# Side-chain replacements in a minibinder against an XRE-family regulator

A phenylalanine set in a strand, with leucines and a second phenylalanine nearby, marks the surface considered here. It belongs to the target, a DNA-binding transcriptional regulator of the XRE family from Thermoactinomycetaceae.

The target sequence, which may be one domain of the protein: MEYRYTKEVAGKIYPEPYKDHSFLFRLADLLEKKGYSQRQIARIIDVNHPFINKMANGKIEELPLGHALKLCIELECTLNDLLPIVKLNQQEEKA

The starting binder, 64 residues long: MSLERLRELAELLLEDMERQARENGLDEILREAESYENEDGDFILELGGIRFVFSAEEARAASQ

The predicted pose of the binder on its target:
């Protein structure tokens, strides 16, 4: 079942919600907007590419804080920009 | 990255999460977060199925 959240932002919903909320992984969207490939950002911040790929797809279970900081610095964003907590609304807006 | 810098980053993370939680009425979710130390000496904050890792290993590597 696809969850809906109350804010419209681009990203990948982490599939294990807590109550009615989940993390939204925006790395893929931010990389596209800033013009980075996953391999480029991985090389720039010295993080292995498989981690970047998993994070961009919302599939990581562990987030080293150093990785998060480096991403925020290079993408000129905050942690809330990269990994917001969003409310998932099971009611569809279609109708 | 030094251990002290890692602790500073952890504080920033918690402040961001607390602010986000307050804006969405979720103060109690942050208080229900679990924190513990794993066998490798890393500090773990677990929330929403994601483990945020404050790695002692990264701190040692950064200080070398």
């Amino acid at each position: 079942m696809e969850y809906r959240y109350t804010k419209e932002v681009a990203g990948k919903i982490y599939p294990e919600p807590y109550k009615d909320h989940s993390f939204l992984f925006r790395l893929a969207d931010l990389l596209e907007k800033k013009g980075y490939s996953q391999r480029q950002i991985a090389r720039i911040i010295d993080v292995n590419h498989p981690f970047i790929n998993k994070m961009a797809n919302g599939k990581i279970e562990e987030l080293p804080l150093g990785h998060a900081l480096k991403l925020c610095i290079e993408l000129e964003c905050t942690l809330n920009d990269l990994l917001p907590i969003v409310k998932l609304n099971q009611q569809e807006e279609k109708a | 990255m030094s251990l002290e810098r890692l602790r500073e980053l952890a504080e920033l993370l918690l402040e961001d999460m607390e602010r986000q939680a307050r804006e969405n009425g979720l103060d109690e979710i942050l208080r229900e977060a679990e924190s513990y130390e794993n066998e490798d000496g890393d500090f773990i904050l677990e929330l929403g199925g994601i483990r945020f890792v404050f790695s002692a290993e990264e701190a040692r590597a950064a200080s070398q």

All structures and outcomes below were computed rather than measured, and remain unverified predictions. Each step made several replacements in the incumbent, the best design up to that point.

## Step 1: L6F/Q20M

With L6F/Q20M, the predicted affinity of the binder for the target rose. The starting design had no reliable bound arrangement, whereas the variant settled with M20, in its first helix, against the target's N80 and P84. F6, in the same helix, made no lasting contact. Exchanging a polar amide for a flexible, nonpolar side chain plausibly helped position 20 pack, although the two replacements were not separated. The variant became the incumbent.

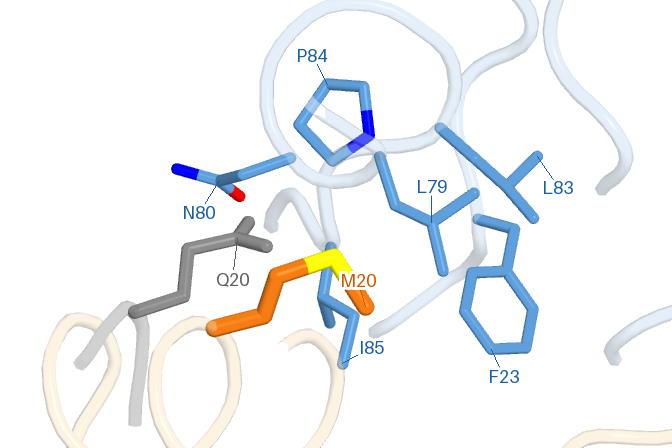
Q20M beside the target's L79, N80, P84 and I85, with the old side chain gray, the new one orange and target residues blue. Here and below, any dashes link polar atoms that lie close in one sampled model; the description keeps to bonds found in a majority of the models.

## Step 2: M17A/A21L

The modelled complex with the M17A/A21L variant was less tight than the incumbent's. In the first helix, M17 had rested on the target's L79, while A21 had no steady partner. The variant could not be placed reliably, so its contacts offered no explanation, and it was set aside.

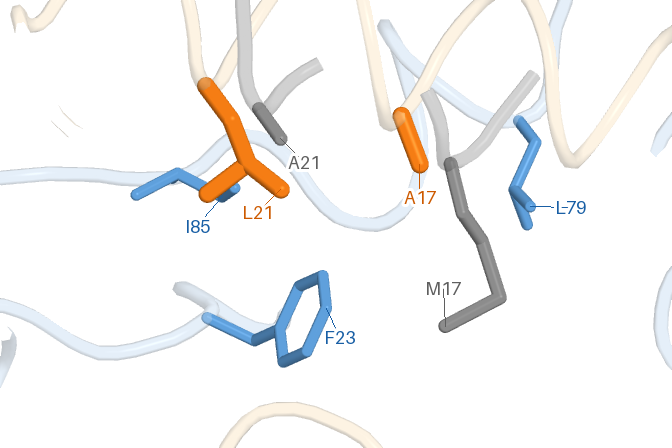
M17A/A21L near the target's F23, L79 and I85.

## Step 3: L9Y/I50H

L9Y/I50H was a large predicted regression from the incumbent. L9, in the first helix, had packed against the target's L69, and I50, in the third strand, against its F23 and F25. Both replacements put rings bearing polar groups where aliphatic side chains had met hydrophobic partners, which may explain why no dependable pose remained. Neither was kept.

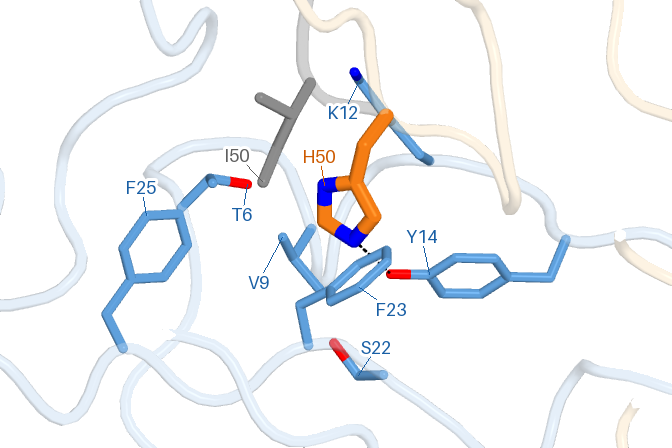
I50H among target residues including Y14, F23 and F25.

## Step 4: E23R/E58N

Against the incumbent, E23R/E58N was predicted to bind far more weakly. E23, in the first helix, had only grazed the target's N80, and E58, in the third helix, its G66. Such light contacts did not explain the loss of a defined pose, although the shift toward positive charge may have mattered. The incumbent stood.

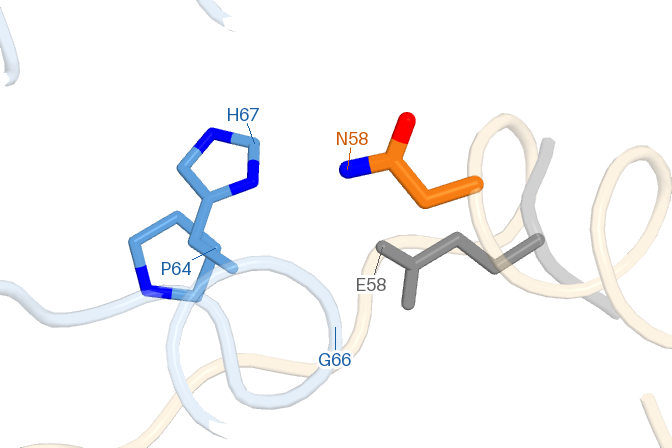
E58N near the target's P64, G66 and H67.

## Step 5: A10M/A21L/F54M

The A10M/A21L/F54M variant was predicted to engage the target more strongly than the incumbent did. A10 had scarcely reached the target's L65, but M10 lay against both L65 and L69. L21 found the target's I85, and M54, in the third strand, preserved the phenylalanine's contact with L65.

The binder also shifted, bringing N24 onto the target's H21 and I85, and F52 onto its L65. Longer nonpolar side chains probably filled space that the alanines had left empty. All three replacements were carried forward.

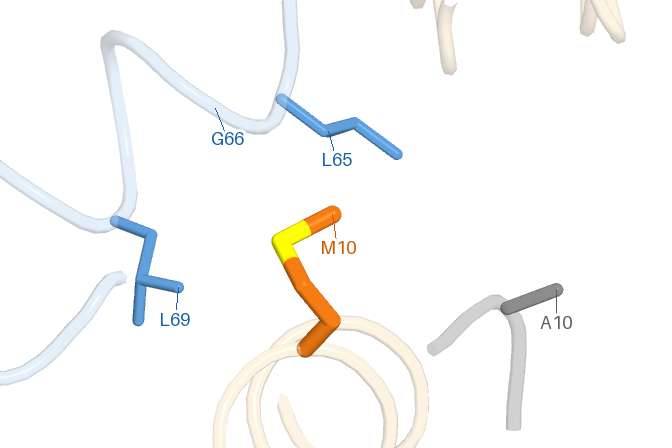
A10M with the target's L65, G66 and L69, the old binder laid onto the new pose.

## Step 6: M10L/M17A/I50S/R51K

With M10L/M17A/I50S/R51K, predicted affinity fell sharply. M10, M17 and I50 had covered the target's L65, L69, L79, F23 and F25. R51 had formed backbone hydrogen bonds with the target's E61 and L63 and a salt bridge with its E62. The variant had no credible pose and was dropped. A small, polar serine facing two phenylalanines was a likely cause, though not an isolated one.

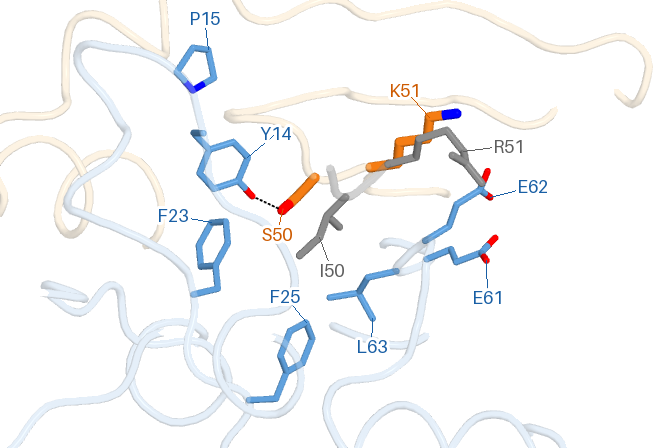
I50S/R51K with the target's F23, F25, E61, E62 and L63.

## Step 7: N24S/L26R/I29T/E58A

The complex with N24S/L26R/I29T/E58A was computed to be much looser than the incumbent's. N24, the loop residue L26 and I29 in the second helix had together covered the target's Y18, H21 and I85, while E58 had hydrogen-bonded to the backbone of its G66. Smaller or more polar side chains presumably weakened that packing, and alanine had no carboxylate to accept the bond. No reliable placement emerged, and the incumbent remained.

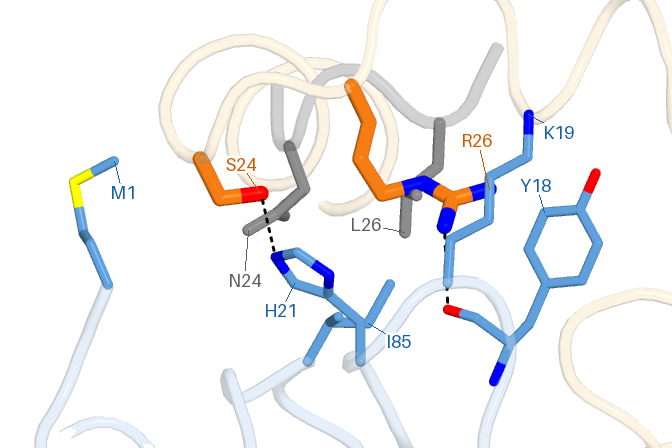
N24S/L26R near the target's Y18, K19, H21 and I85.

## Step 8: M17P/I29V/R51H/E58R

M17P/I29V/R51H/E58R marked a severe regression in predicted binding. The original residues had met the target at L79, Y18, E61 to L63, and G66, respectively. Proline can break a helix, histidine is a poor substitute for arginine in a salt bridge, and E58R reversed a charge. Any of these could have left the variant without a settled pose, and it was discarded.

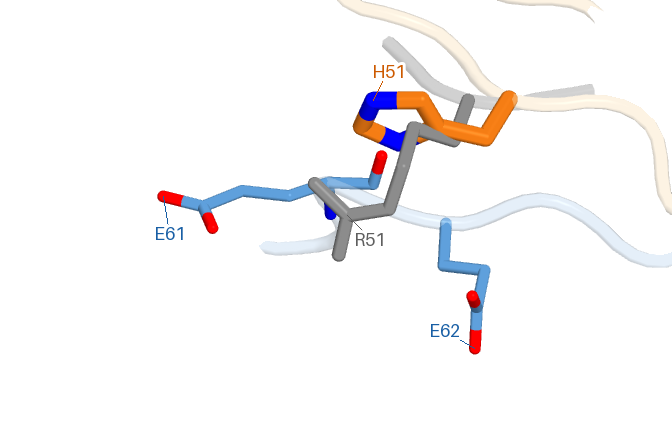
R51H with the target's E61 and E62, the variant laid onto the earlier design's pose.

## Step 9: L21Y/L26I/R51K/F52W

Compared with the incumbent, L21Y/L26I/R51K/F52W was about equivalent in predicted affinity. Y21 added a contact with the target's F23, I26 with its I85 and W52 with its L79. K51 retained the backbone hydrogen bonds, which need no particular side chain, but lost the salt bridge to the target's E62, and N24 left the target's H21. Gains and losses may have cancelled. The incumbent was retained.

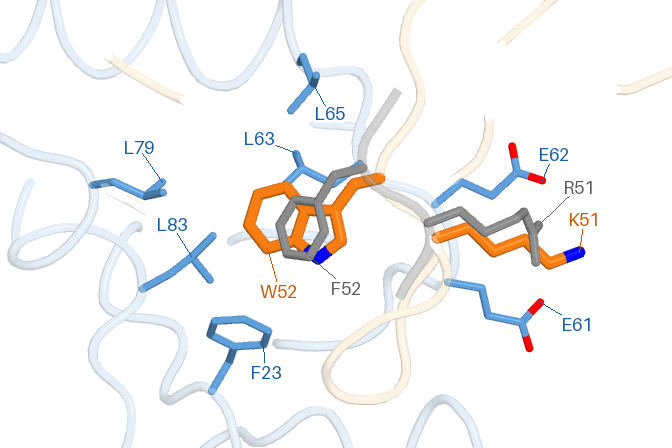
R51K/F52W with the target's F23, E62, L63, L65 and L79.

## Step 10: N24R/E28P/L45E/G49E

The N24R/E28P/L45E/G49E variant engaged the target far less strongly in the model than the incumbent did. N24 had packed against the target's H21 and I85, G49 had brushed its E61, and E28 and L45 had no steady partners. Proline in the second helix or the loss of a loop glycine may have strained the binder's own fold. The variant lacked a dependable pose and was not kept.

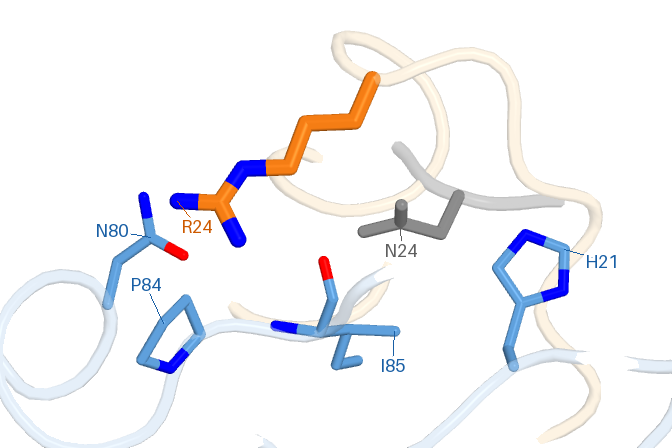
N24R with the target's H21, N80, P84 and I85, the variant laid onto the earlier design's pose.

## Step 11: M17A/L26I/I29V

With M17A/L26I/I29V, the computed affinity rose. The pose shifted, and V29 reached the target's Y14 as well as Y18. Elsewhere contact thinned: A17 only skimmed the target's N80, I26 barely met its Y18, and F6, L9 and M10 all left its L69. The contacts therefore did not explain the gain. The variant became the incumbent, showing that M17A, present in two earlier setbacks, was tolerable in other company.

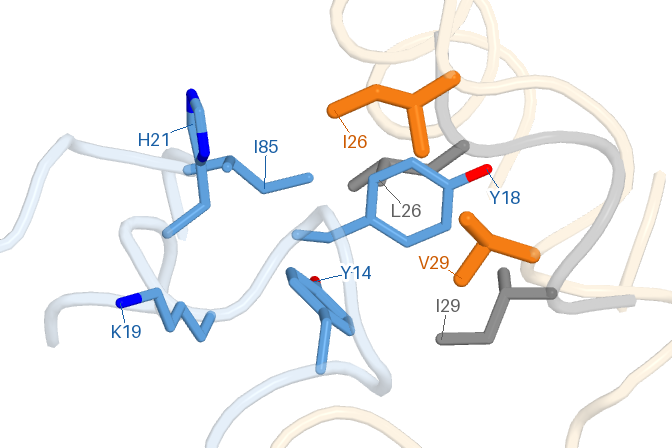
L26I/I29V near the target's Y14, Y18 and H21.

## Step 12: I26L/L45Q

The I26L/L45Q variant formed a tighter predicted complex than the incumbent. The restored loop leucine lay against the target's H21, where isoleucine had only grazed Y18. Position 45, in the second strand, had no steady target contact before or after. The binder moved again, seating F6 on the target's G66, L69 and K70 and easing L47 away from its F23. Leucine's shape may have suited the loop better, but an indirect effect of Q45 was also possible. Both were carried forward.

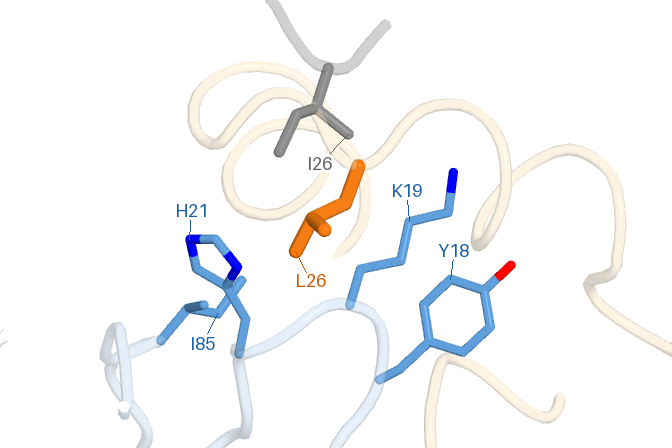
I26L with the target's Y18, K19, H21 and I85.

## Step 13: M1L/L13Y/E32L/R51A

M1L/L13Y/E32L/R51A registered as a large predicted regression. M1 had hardly touched the target, but L13 had packed against its A68 and L69, E32 had hydrogen-bonded to its Y18, and R51 had formed salt bridges with its E61 and E62. Lost charge pairing and crowding by tyrosine were both plausible reasons that no firm pose was found. The incumbent stood.

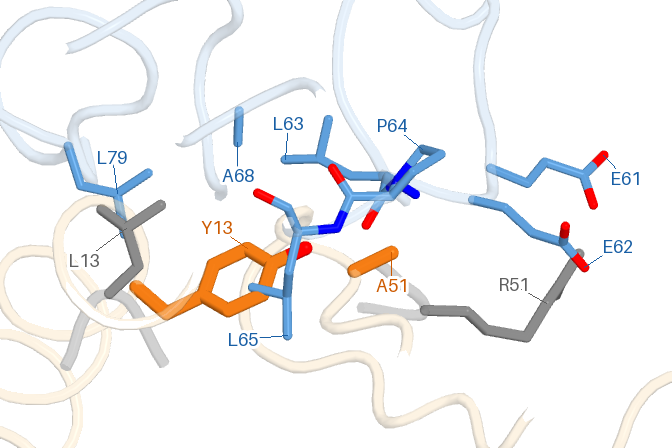
L13Y/R51A with the target's E61, E62, L65 and A68, the variant laid onto the earlier design's pose.

## Step 14: L47E/E58R

Relative to the incumbent, L47E/E58R was expected to bind much more weakly. L47, in the second strand, had lightly touched the target's F23, and E58 its G66, too little to explain the loss of a reliable pose. A carboxylate near an aromatic patch may have been costly, as may a positive charge near the target helix bearing K70. Both replacements were dropped.

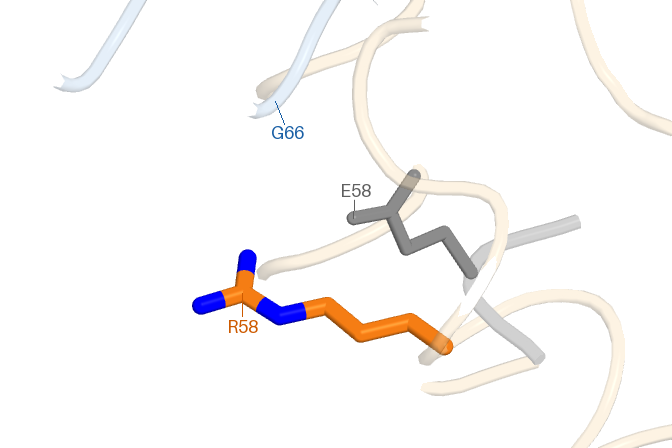
E58R beside the target's G66, the variant laid onto the earlier design's pose.

## Step 15: L21A/L26E

The L21A/L26E variant was predicted to engage the target far less strongly than the incumbent did. A21 lost leucine's contacts with the target's F23 and I85, and E26 barely reached its H21. The binder shifted, bringing D16 and A17 onto the target's N80 and I85 but pulling F6 off its G66, L69 and K70. The two leucines together appeared to hold the first helix in place, and both stayed.

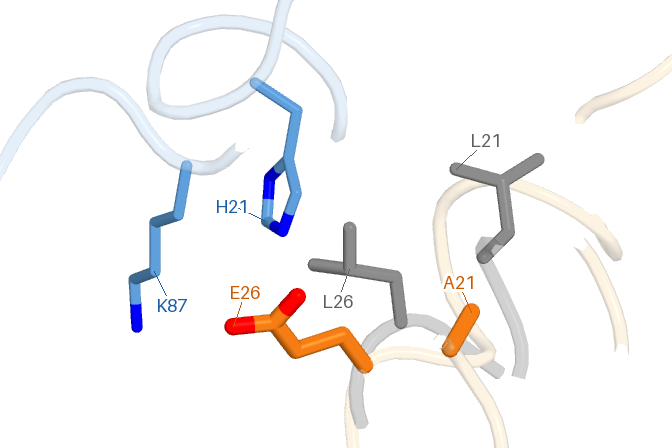
L21A/L26E with the target's H21 and K87, the old binder laid onto the new pose.

## Step 16: M10A/M20Q

With M10A/M20Q, a return to two starting residues, predicted affinity fell steeply. A10 kept the target's L65 but lost G66 and L69. Q20 gained a hydrogen bond to the target's N80 but gave up L79 and P84. F6 and L21 also lost the target's K70 and F23, respectively. The new polar bond apparently could not repay the lost packing, and the incumbent kept its methionines.

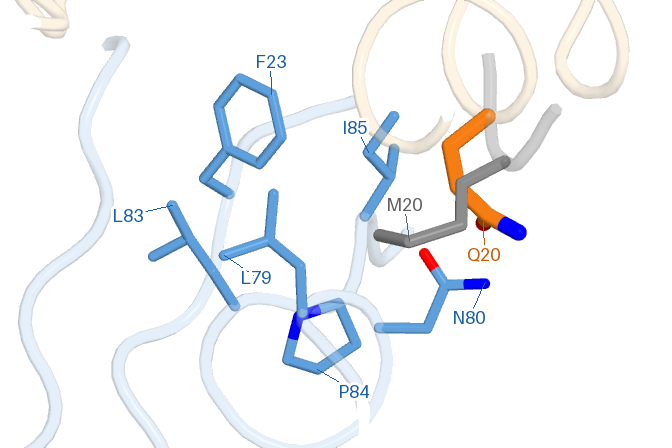
M20Q beside the target's L79, N80, P84 and I85.

## Step 17: E15R/L30V/E32R/F52L

The modelled complex with E15R/L30V/E32R/F52L was tighter than the incumbent's. Positions 15 and 30 made no steady target contact in either design. R32 exchanged a hydrogen bond to the target's Y18 for packing against its P15, and L52 kept the target's L63 and L65 while releasing L83. The target's K70 left F6 and formed a salt bridge with the binder's E58. That pairing may have contributed, but no single replacement could be credited. All four were adopted.

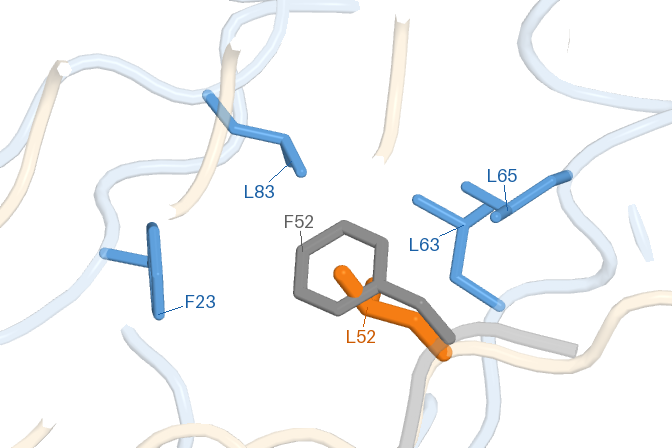
F52L with the target's F23, L63, L65 and L83.

## Step 18: E28F/I50W

E28F/I50W brought a major regression in predicted binding. E28 had leaned on the target's Y18, and I50 had fitted against its F23, F25 and L63. The variant had no trustworthy pose and was rejected. Tryptophan, although hydrophobic, may have been too bulky for that space, but E28F could have shared the blame.

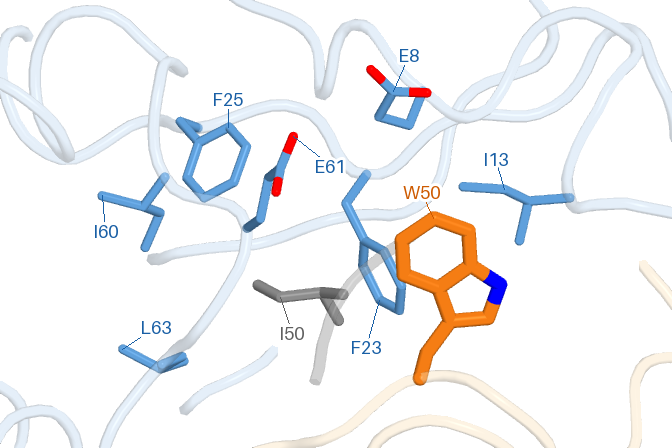
I50W with the target's F23, F25 and L63, the variant laid onto the earlier design's pose.

## The resulting design

The best design was the incumbent from step 17, predicted to bind far better than the start. It carried L6F/A10M/E15R/M17A/Q20M/A21L/I29V/L30V/E32R/L45Q/F52L/F54M.

Its sequence: MSLERFRELMELLLRDAERMLRENGLDEVVRRAESYENEDGDFIQELGGIRLVMSAEEARAASQ

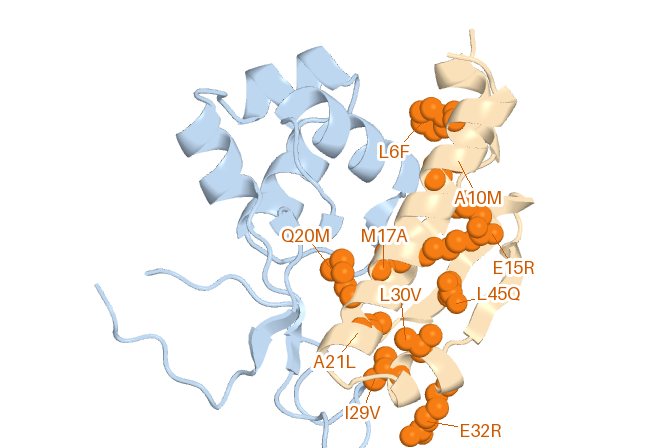
The whole final complex, with the target pale blue, the binder pale orange and side chains that differ from the start as orange spheres.

## What the target asks of a binder

The predictions favored a nonpolar face on the binder's first helix. F6, L9, M10, L13 and L14 covered the target from L65 to L69, while M20 and L21 reached its L79, N80, F23 and I85. Methionines at 10 and 20 and leucines at 21 and 26 were preferred, each pair having been tested together. In the third strand, the predictions favored a medium-sized aliphatic residue at 50, facing the target's F23 and F25, and allowed varied hydrophobic residues at 52 and 54.

The favored polar contacts were backbone hydrogen bonds from R51 and V53 to the target's E61, L63 and L65, a positive charge at 51 opposite its E61 and E62, and glutamate at 58 near its H67 and K70. Although replacements were always made in groups, the predictions argued against polar or oversized residues at 50, charges at 26, prolines in the helices and any loss of E58.